The starting design is an antibody Fv modelled against a DUF2288 domain-containing protein from Pseudomonadota. Its heavy chain lies along a target strand, while its light chain meets an acidic loop.

Target sequence: MAKSSVKQILPVSGSWFRVLGTKEKPLLERIVFWALIKTEDTEAIVGVPREEIGVIGAVDGWLEDVAGYIEVPPEQVDWLMAHPEELAQYELVWAED

Starting design: VH: EVQLVQSGAEVKKPGASVKVSCKASGYTFTNYMIHWVRQAPGQGLEWIGGILPGTPVWIYRRKFQGRVTMTADTSTSTVYMELSSLRSEDTAVYYCARAYKFALGYWGQGTLVTVSS VL: DVQVTQSPSSLSASVGDRVTITCRSSQSAKSSKGIDRLSWYLHKPGKAPQLLIYEASKRFSGVPDRFSGSGSGTDFTLTISSLQPEDFATYYCMQNVNDLMTFGQGTKVEIK

This is the structural model for those sequences.
């Protein structure tokens, strides 16, 4: 589809995560860079998770499929995924709701 | 309840800039993208871009790159869209809208921007 | 560049009629995760647009059952099973794949 090219990478201040998965089984992916991405039709700054570092140029829909973005201390992530009811404070929009 | 309340109508001359505000309430402001969509007279809806408040994240349609800047003030839960170097074809009603699963679920009331000499 | 074309551009109908509007995207509206990023909106002059359908077939909160969406990939349909007086409006589809929101040109539904 449209190919993206990365023009600049910036460090992340704080501990940002994108939230994926389902309400019952959430997945929190830490954002490790902010990246300036250009495509034929758009220009954007997006958060790049560790899981997509190696495929930055091939990823489409950087803002797709997420329930939301949250800032949490990294030490709370495993606990939040094990206790998904505590994510209610973030008003996330889940695929199955 | 989710509400988006926009600033009032503007009349501008070609070459000027306009800054439209969109005050959000009823949800966690930093969790959702806010997008801007416009409708020129007799035309359909046209997406301009969006931002994720509280982060550096933004996206602009390439057509508007260089003329549009979107910002947010998290202390007032307000998003701003500034469009510069205005032309008569920028005359439109401008809407802010909150994202919902890659659709636009909640909309502001619209702001008429008229560009005339 | 993505083109989104609705058909028809306008139609006349009576209260109680079944109305069908189609939307065709020049590129698949399916995300890399297999989800159709196609939504439908109702827009009346002087009012904000309203979301009706998201992900091709899911009704947004508060949307009456008479509105249904179907289709996948590049071809989508909005159906209004029994047109009500408040349904006379312009309808738009919008695709959002690769972070690019693109609206169709609109379909005006007018009273006969």
């Amino acid at each position: 589809m449209a190919k993206s090219s990365v023009k600049q990478i910036l460090p992340v201040s704080g501990s940002w995560f994108r939230v994926l998965g389902t309400k019952e089984k959430p997945l929190l992916e830490r954002i490790v860079f902010w990246a300036l991405i250009k495509t034929e039709d758009t220009e954007a700054i997006v958060g790049v998770p560790r899981e997509e570092i190696g495929v930055i140029g091939a990823v489409d829909g950087w803002l797709e499929d997420v329930a939301g973005y949250i800032e949490v201390p990294p030490e709370q992530v495993d606990w939040l995924m094990a206790h998904p009811e505590e994510l209610a404070q973030y008003e996330l929009v889940w695929a199955e709701d | 309840e989710v509400q988006l309340v926009q600033s009032g109508a503007e009349v501008k001359k070609p070459g000027a800039s306009v800054k439209v505000s969109c005050k959000a309430s009823g949800y966690t402001f930093t969790n959702y993208m806010i997008h801007w969509v416009r409708q020129a007279p007799g035309q359909g809806l046209e997406w301009i871009g969006g931002i994720l408040p509280g982060t550096p994240v933004w996206i602009y349609r390439r057509k508007f790159q260089g003329r549009v800047t979107m910002t947010a003030d998290t202390s007032t839960s307000t998003v701003y869209m500034e469009l510069s170097s205005l032309r008569s074809e920028d005359t439109a009603v401008y809407y802010c809208a909150r994202a919902y699963k890659f659709a636009l679920g909640y909309w502001g009331q619209g702001t008429l921007v008229t560009v005339s000499s | 560049d993505v083109q989104v074309t609705q058909s028809p551009s306008s139609l006349s109908a009576s209260v109680g009629d079944r109305v069908t509007i189609t939307c065709r995207s020049s590129q698949s509206a399916k995300s890399s995760k297999g989800i159709d990023r196609l939504s439908w909106y109702l827009h009346k002059p002087g009012k904000a647009p309203q979301l009706l359908i998201y992900e091709a077939s899911k009704r947004f909160s508060g949307v009456p059952d008479r509105f249904s969406g179907s289709g996948s990939g590049t071809d989508f349909t909005l159906t209004i099973s029994s047109l009500q007086p408040e349904d006379f409006a312009t309808y738009y589809c919008m695709q959002n794949v690769n972070d690019l929101m693109t609206f169709g040109q609109g379909t005006k539904v007018e009273i006969k």

Binder residues carry the prefix H: (heavy) or L: (light), target residues carry none, and numbering is sequential along each chain. All structures and binding effects are computed rather than measured, and may be mistaken.

H:Trp58 and H:Tyr60 pair their backbones with Ile45 and Glu43, and nearby CDR-H2 residues rest against Trp16, Trp34 and Tyr69. CDR-L1 and CDR-L3 face the loop spanning Asp60 to Asp65, while CDR-H1 and CDR-H3 reach the segment around Val93. Each candidate is compared with the template, meaning the best design so far.

## Candidate 1

The predicted binding call for H:p.Leu52Met, H:p.Thr55Arg and L:p.Asp99Tyr together is a large loss. In the template, H:Leu52 touches Tyr69, H:Thr55 touches Trp16, and L:Asp99 hydrogen-bonds to the backbone of Trp62 and Leu63. The candidate cannot be placed reliably on the target, so no new contacts explain the loss. The template stands.

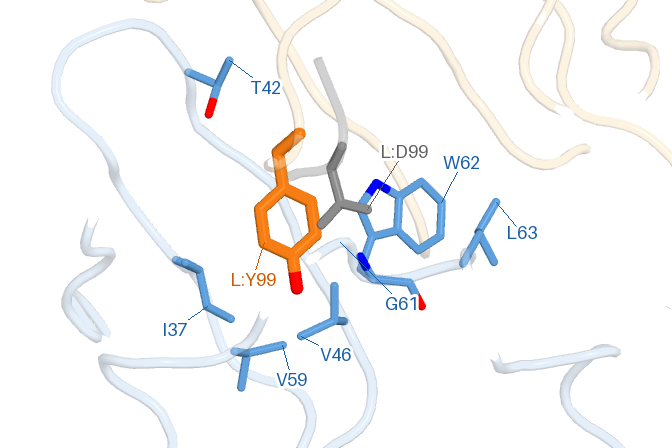
L:p.Asp99Tyr is shown near Gly61, Trp62 and Leu63, with the old side chain gray, the new one orange and target residues blue. Only one of the repeated predictions is pictured each time, with dashes for its possible hydrogen bonds; only those that persist from model to model count as bonds in the text.

## Candidate 2

Per the model, binding after H:p.Tyr32Phe moves upward relative to the template. This CDR-H1 tyrosine rests on Val93, whereas phenylalanine also reaches Glu91 and Leu92. Shedding the hydroxyl probably lets the ring settle more closely against the loop. Elsewhere, L:Lys58 gains a salt bridge to Glu96, although the similarly acidic L:Glu55 also approaches that glutamate. The substitution is carried forward.

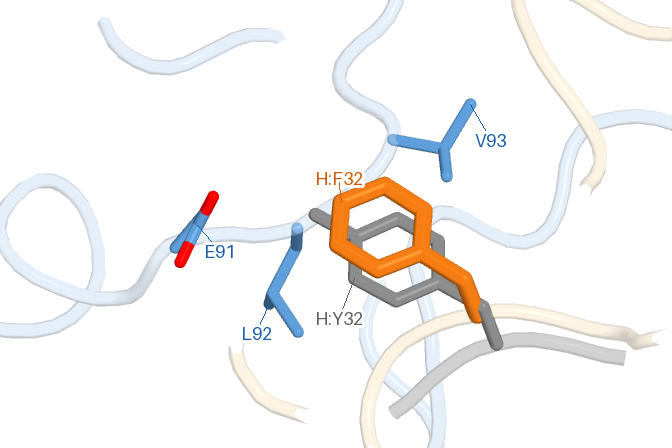
H:p.Tyr32Phe is shown with Glu91, Leu92 and Val93.

## Candidate 3

When L:p.Ser31His is tried, modelled binding drops sharply. Histidine keeps this CDR-L1 position's contact with Glu64 and adds a hydrogen bond. However, L:Asn98 loses its packing against Asp60, and L:Asp99 loses its packing against Trp62 while nearing the negative charge of Glu64. The larger ring may therefore disturb neighboring CDR-L3. Serine stays.

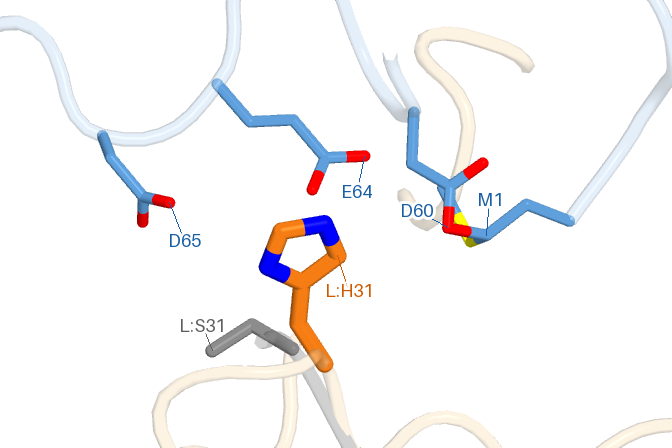
L:p.Ser31His is shown with Asp60, Glu64 and Asp65.

## Candidate 4

With H:p.Pro56Met, H:p.Lys101Glu and L:p.Leu100Phe applied, binding is expected to be greatly reduced. The original residues contact Trp34, the Trp94 backbone, and Asp41 and Thr42, respectively. Turning lysine into glutamate could be unfavorable beside an acidic surface, but without a dependable model of the complex the cause remains open. None is kept.

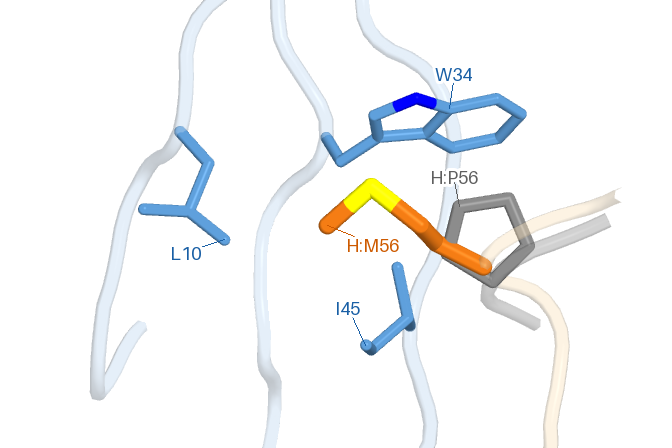
H:p.Pro56Met is shown with Leu10, Trp34 and Ile45.

## Candidate 5

Once H:p.Phe32Tyr, H:p.Ile59Val and L:p.Tyr54Phe are introduced, the Fv is predicted to bind much more loosely. The restored tyrosine gives up Glu91 and Leu92, and the shorter valine in CDR-H2 no longer reaches Leu63. The light-chain framework substitution removes only a glancing contact with Glu96. Candidate 2 suggests that the reversion explains part of the loss. The template is unchanged.

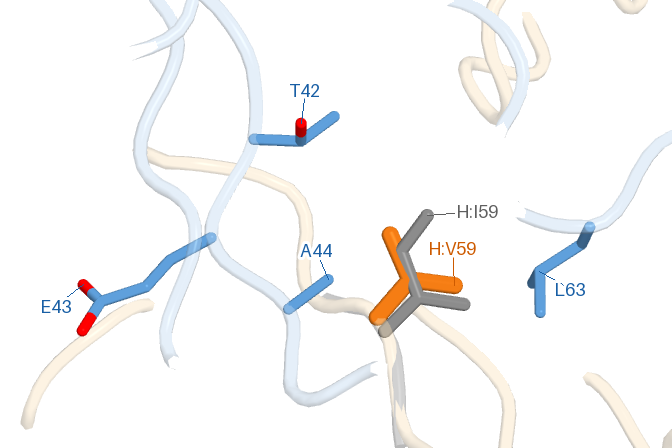
H:p.Ile59Val is shown with Thr42, Ala44 and Leu63.

## Candidate 6

The computed binding call for H:p.Trp58Leu, L:p.Ser32Lys and L:p.Lys33Ser is a large gain. H:Leu58 preserves the pairing with Ile45 but gives up tryptophan's contacts with Leu36, Glu43 and Ala44. Where L:Ser32 hydrogen-bonds to Asp65, lysine reaches the backbone of Asp60 and Gly61, and its own backbone bonds to Glu64 and Asp65. L:Ser33 replaces simple packing against Asp65 with side-chain and backbone hydrogen bonds.

Shifting the lysine plausibly aligns CDR-L1 better with the acidic loop, though this candidate cannot apportion the credit. All three substitutions enter the template.

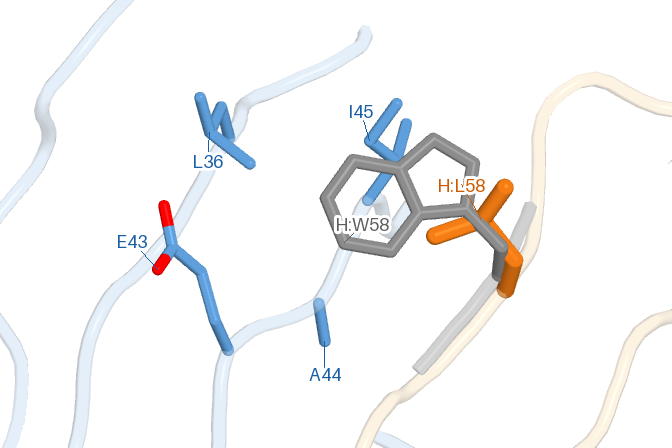
H:p.Trp58Leu is shown with Leu36, Glu43, Ala44 and Ile45.

## Candidate 7

In the model, binding after H:p.Pro56Phe moves downward. Phenylalanine retains proline's contact with Trp34 and adds Leu10, but H:Lys101 loses its hydrogen bond to Trp94 and L:Lys58 its salt bridge to Glu96. Replacing the compact, rigid proline may reshape CDR-H2 and shift the Fv. Proline is retained.

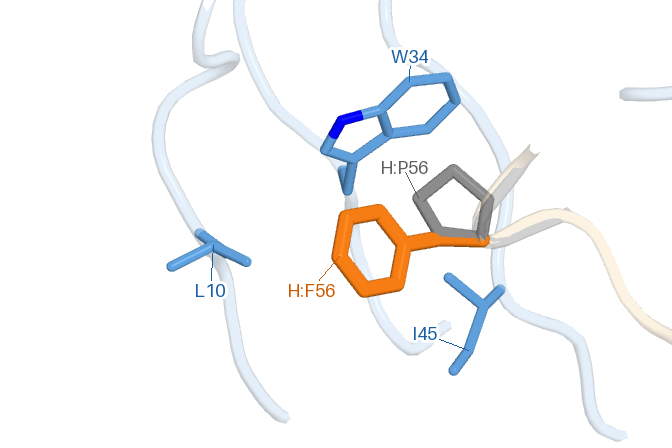
H:p.Pro56Phe is shown with Leu10, Trp34 and Ile45.

## Candidate 8

When H:p.Leu58Met is tried, binding holds roughly steady, per the model. Methionine, like leucine, lies against Ile45 and pairs with its backbone, which suggests that either medium-sized hydrophobic side chain suits this strand. The template keeps leucine.

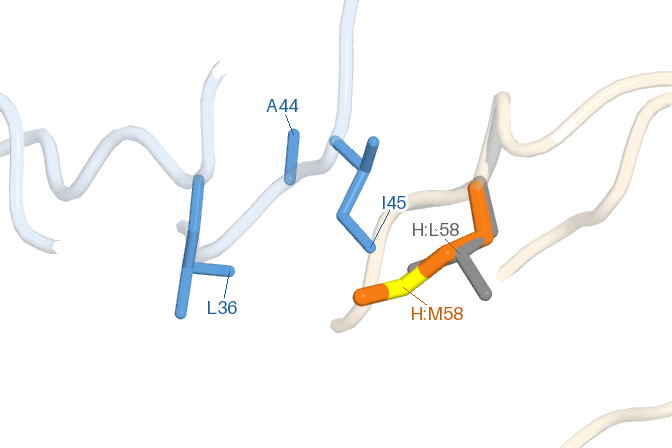
H:p.Leu58Met is shown with Leu36, Ala44 and Ile45.

## Candidate 9

With H:p.Phe32His, L:p.Lys32Leu and L:p.Asp99Thr applied, predicted binding is greatly reduced. Histidine gains a hydrogen bond to Glu91 but leaves Val93. Leucine still touches Gly61 but makes none of lysine's hydrogen bonds, and threonine loses aspartate's hold on Gly61 through Glu64. Both light-chain loops thus lose polar contacts, a likely but not isolated cause. The template stands.

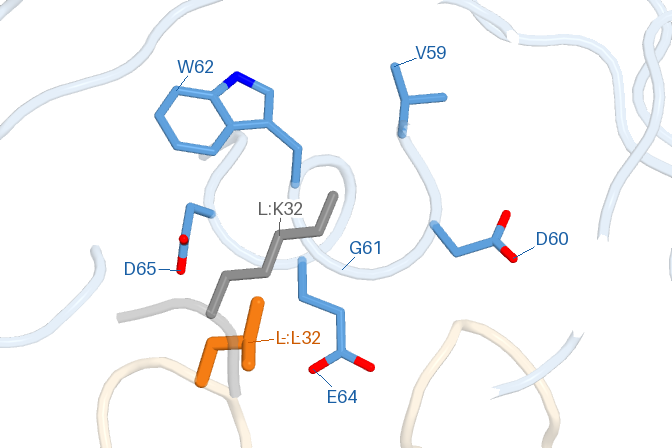
L:p.Lys32Leu is shown with Asp60, Gly61, Glu64 and Asp65.

## Candidate 10

Once L:p.Lys30Asn, L:p.Lys32Ser and L:p.Arg37His are in place, the Fv is expected to bind more loosely. L:Asn30 loses a marginal contact with Glu64, L:Ser32 bonds only to Asp65, and L:His37 lacks arginine's salt bridge to Asp65. Each removes positive charge from CDR-L1, probably weakening its attraction to the acidic loop. None is carried forward.

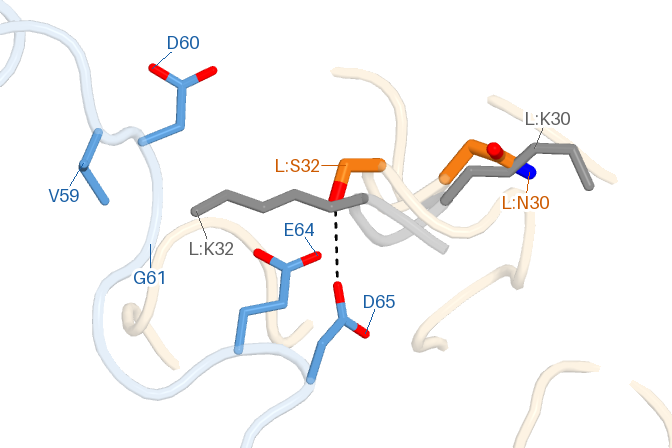
L:p.Lys32Ser and L:p.Lys30Asn are shown with Asp60, Gly61, Glu64 and Asp65.

## Candidate 11

For H:p.Leu58Trp, L:p.Lys32Asn and L:p.Val97Gly, the predicted binding call is a large loss. Tryptophan recovers its broad contact with the strand, but L:Asn32 only grazes the acidic loop, and glycine loses valine's faint contact with Glu64. L:Ser31 and L:Ser33 also lose hydrogen bonds to Asp65. The extra packing apparently cannot offset a loosened CDR-L1, and the template is unchanged.

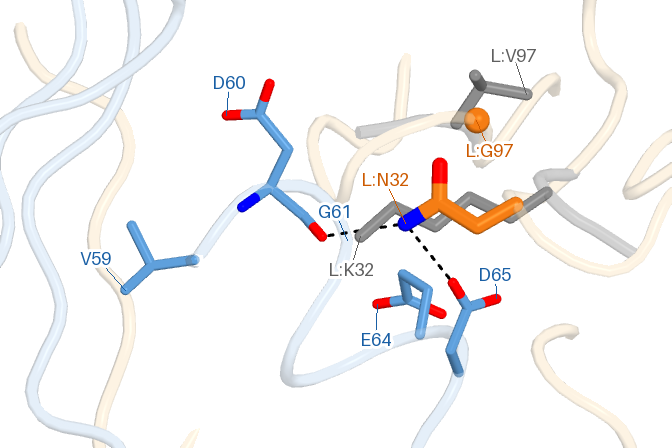
L:p.Lys32Asn and L:p.Val97Gly are shown with Asp60, Gly61, Glu64 and Asp65.

## Candidate 12

Per the model, binding after H:p.Leu52Tyr, H:p.Ile59Thr and L:p.Tyr54Phe moves downward. H:Tyr52 keeps leucine's contact with Tyr69, bonds to its backbone and reaches Gly68. Threonine, however, retains only Ala44, losing Thr42 and Leu63, while neither light-chain ring steadily touches the target. As in candidate 5, shrinking H:Ile59 may cost useful hydrophobic packing. The candidate is set aside.

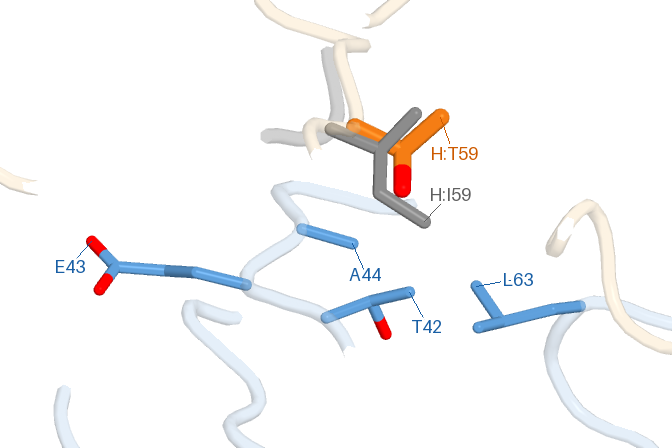
H:p.Ile59Thr is shown with Thr42, Ala44 and Leu63.

## Candidate 13

When L:p.Lys32Asn is tried alone, computed binding drops. Asparagine preserves the hydrogen bonds to Asp60, Glu64 and Asp65 but loses Gly61, suggesting that lysine's reach and charge matter. The loss is smaller than in candidate 11, so the other substitutions there probably contribute. Lysine stays.

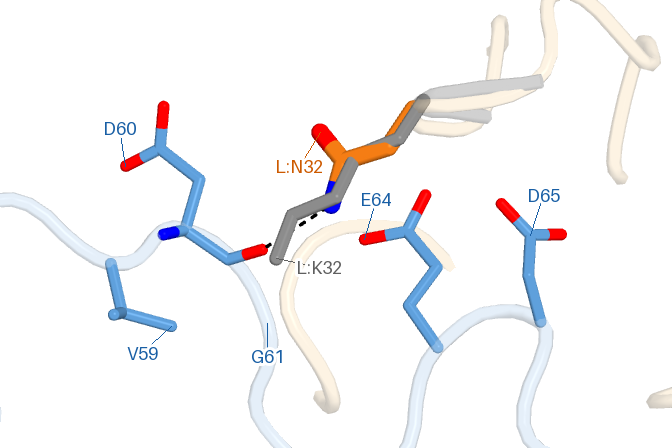
L:p.Lys32Asn is shown with Asp60, Gly61, Glu64 and Asp65.

## Candidate 14

With L:p.Ser33Asn applied, binding is predicted to be roughly maintained. Asparagine reproduces serine's side-chain and backbone hydrogen bonds to Asp65, and its added packing there brings no evident benefit. Either small polar residue seems adequate, and serine remains.

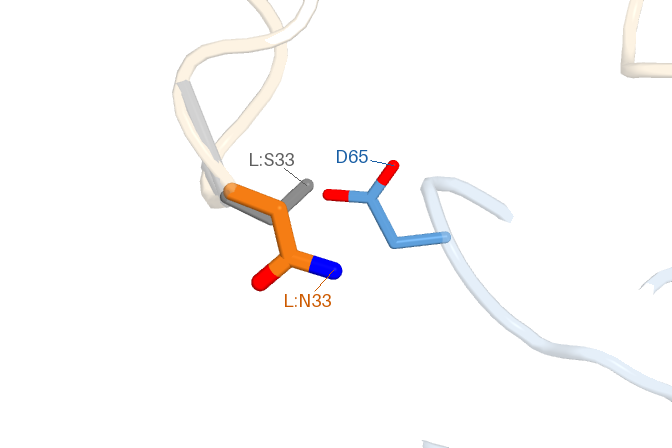
L:p.Ser33Asn is shown with Asp65.

## Candidate 15

Once L:p.Asp99Gln is introduced, the modelled Fv binds much more loosely. Aspartate hydrogen-bonds to the backbone of Trp62, Leu63 and Glu64, whereas glutamine merely rests against Leu63. A short carboxylate is well suited to gathering backbone NH groups, which the longer, neutral amide probably cannot do here. Aspartate is retained.

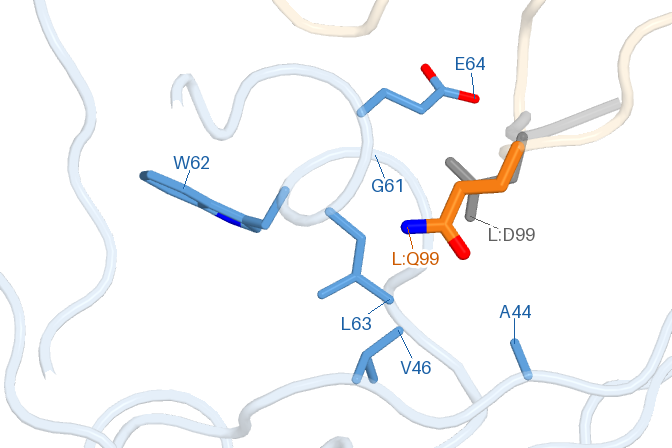
L:p.Asp99Gln is shown with Gly61, Trp62, Leu63 and Glu64.

## The resulting design

Candidate 6 ranks best overall, with a confidently modelled interface and far better predicted binding than the start. It carries H:p.Tyr32Phe, H:p.Trp58Leu, L:p.Ser32Lys and L:p.Lys33Ser.

Final design: VH: EVQLVQSGAEVKKPGASVKVSCKASGYTFTNFMIHWVRQAPGQGLEWIGGILPGTPVLIYRRKFQGRVTMTADTSTSTVYMELSSLRSEDTAVYYCARAYKFALGYWGQGTLVTVSS VL: DVQVTQSPSSLSASVGDRVTITCRSSQSAKSKSGIDRLSWYLHKPGKAPQLLIYEASKRFSGVPDRFSGSGSGTDFTLTISSLQPEDFATYYCMQNVNDLMTFGQGTKVEIK

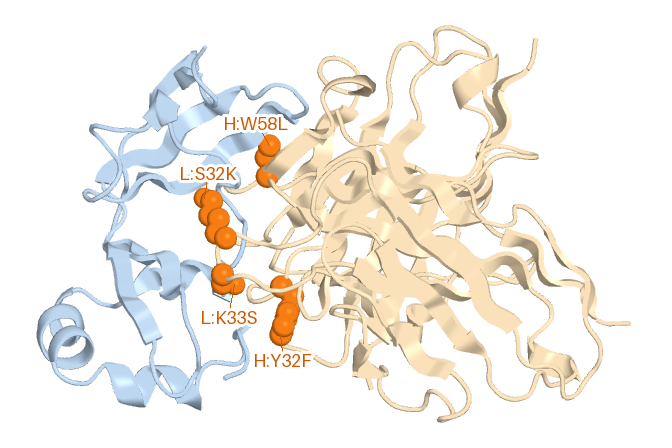
The final complex is shown with the target pale blue, the binder pale orange and side chains that differ from the start as orange spheres.

At the acidic loop, the predictions favor precise hydrogen bonding supported by positive charge. L:Lys32 reaches the target backbone, L:Arg37 pairs with Asp65, and small polar side chains suit L:Ser31 and L:Ser33, the latter also tolerating asparagine. Charge matching alone would mislead, because the negative L:Asp99 is strongly preferred to glutamine, apparently for its grip on the same loop's backbone.

Along the strand, they favor backbone pairing through H:Leu58 and H:Tyr60, with methionine an acceptable replacement for the leucine. H:Pro56 suits Trp34, and H:Ile59 appears useful for reaching Leu63, although it is never varied alone. Near Val93, H:Phe32 is preferred to tyrosine. The predictions disfavor bulky rings in place of L:Ser31 or H:Pro56, stripping positive charge from CDR-L1, and gaining a local contact at the expense of the surrounding interface.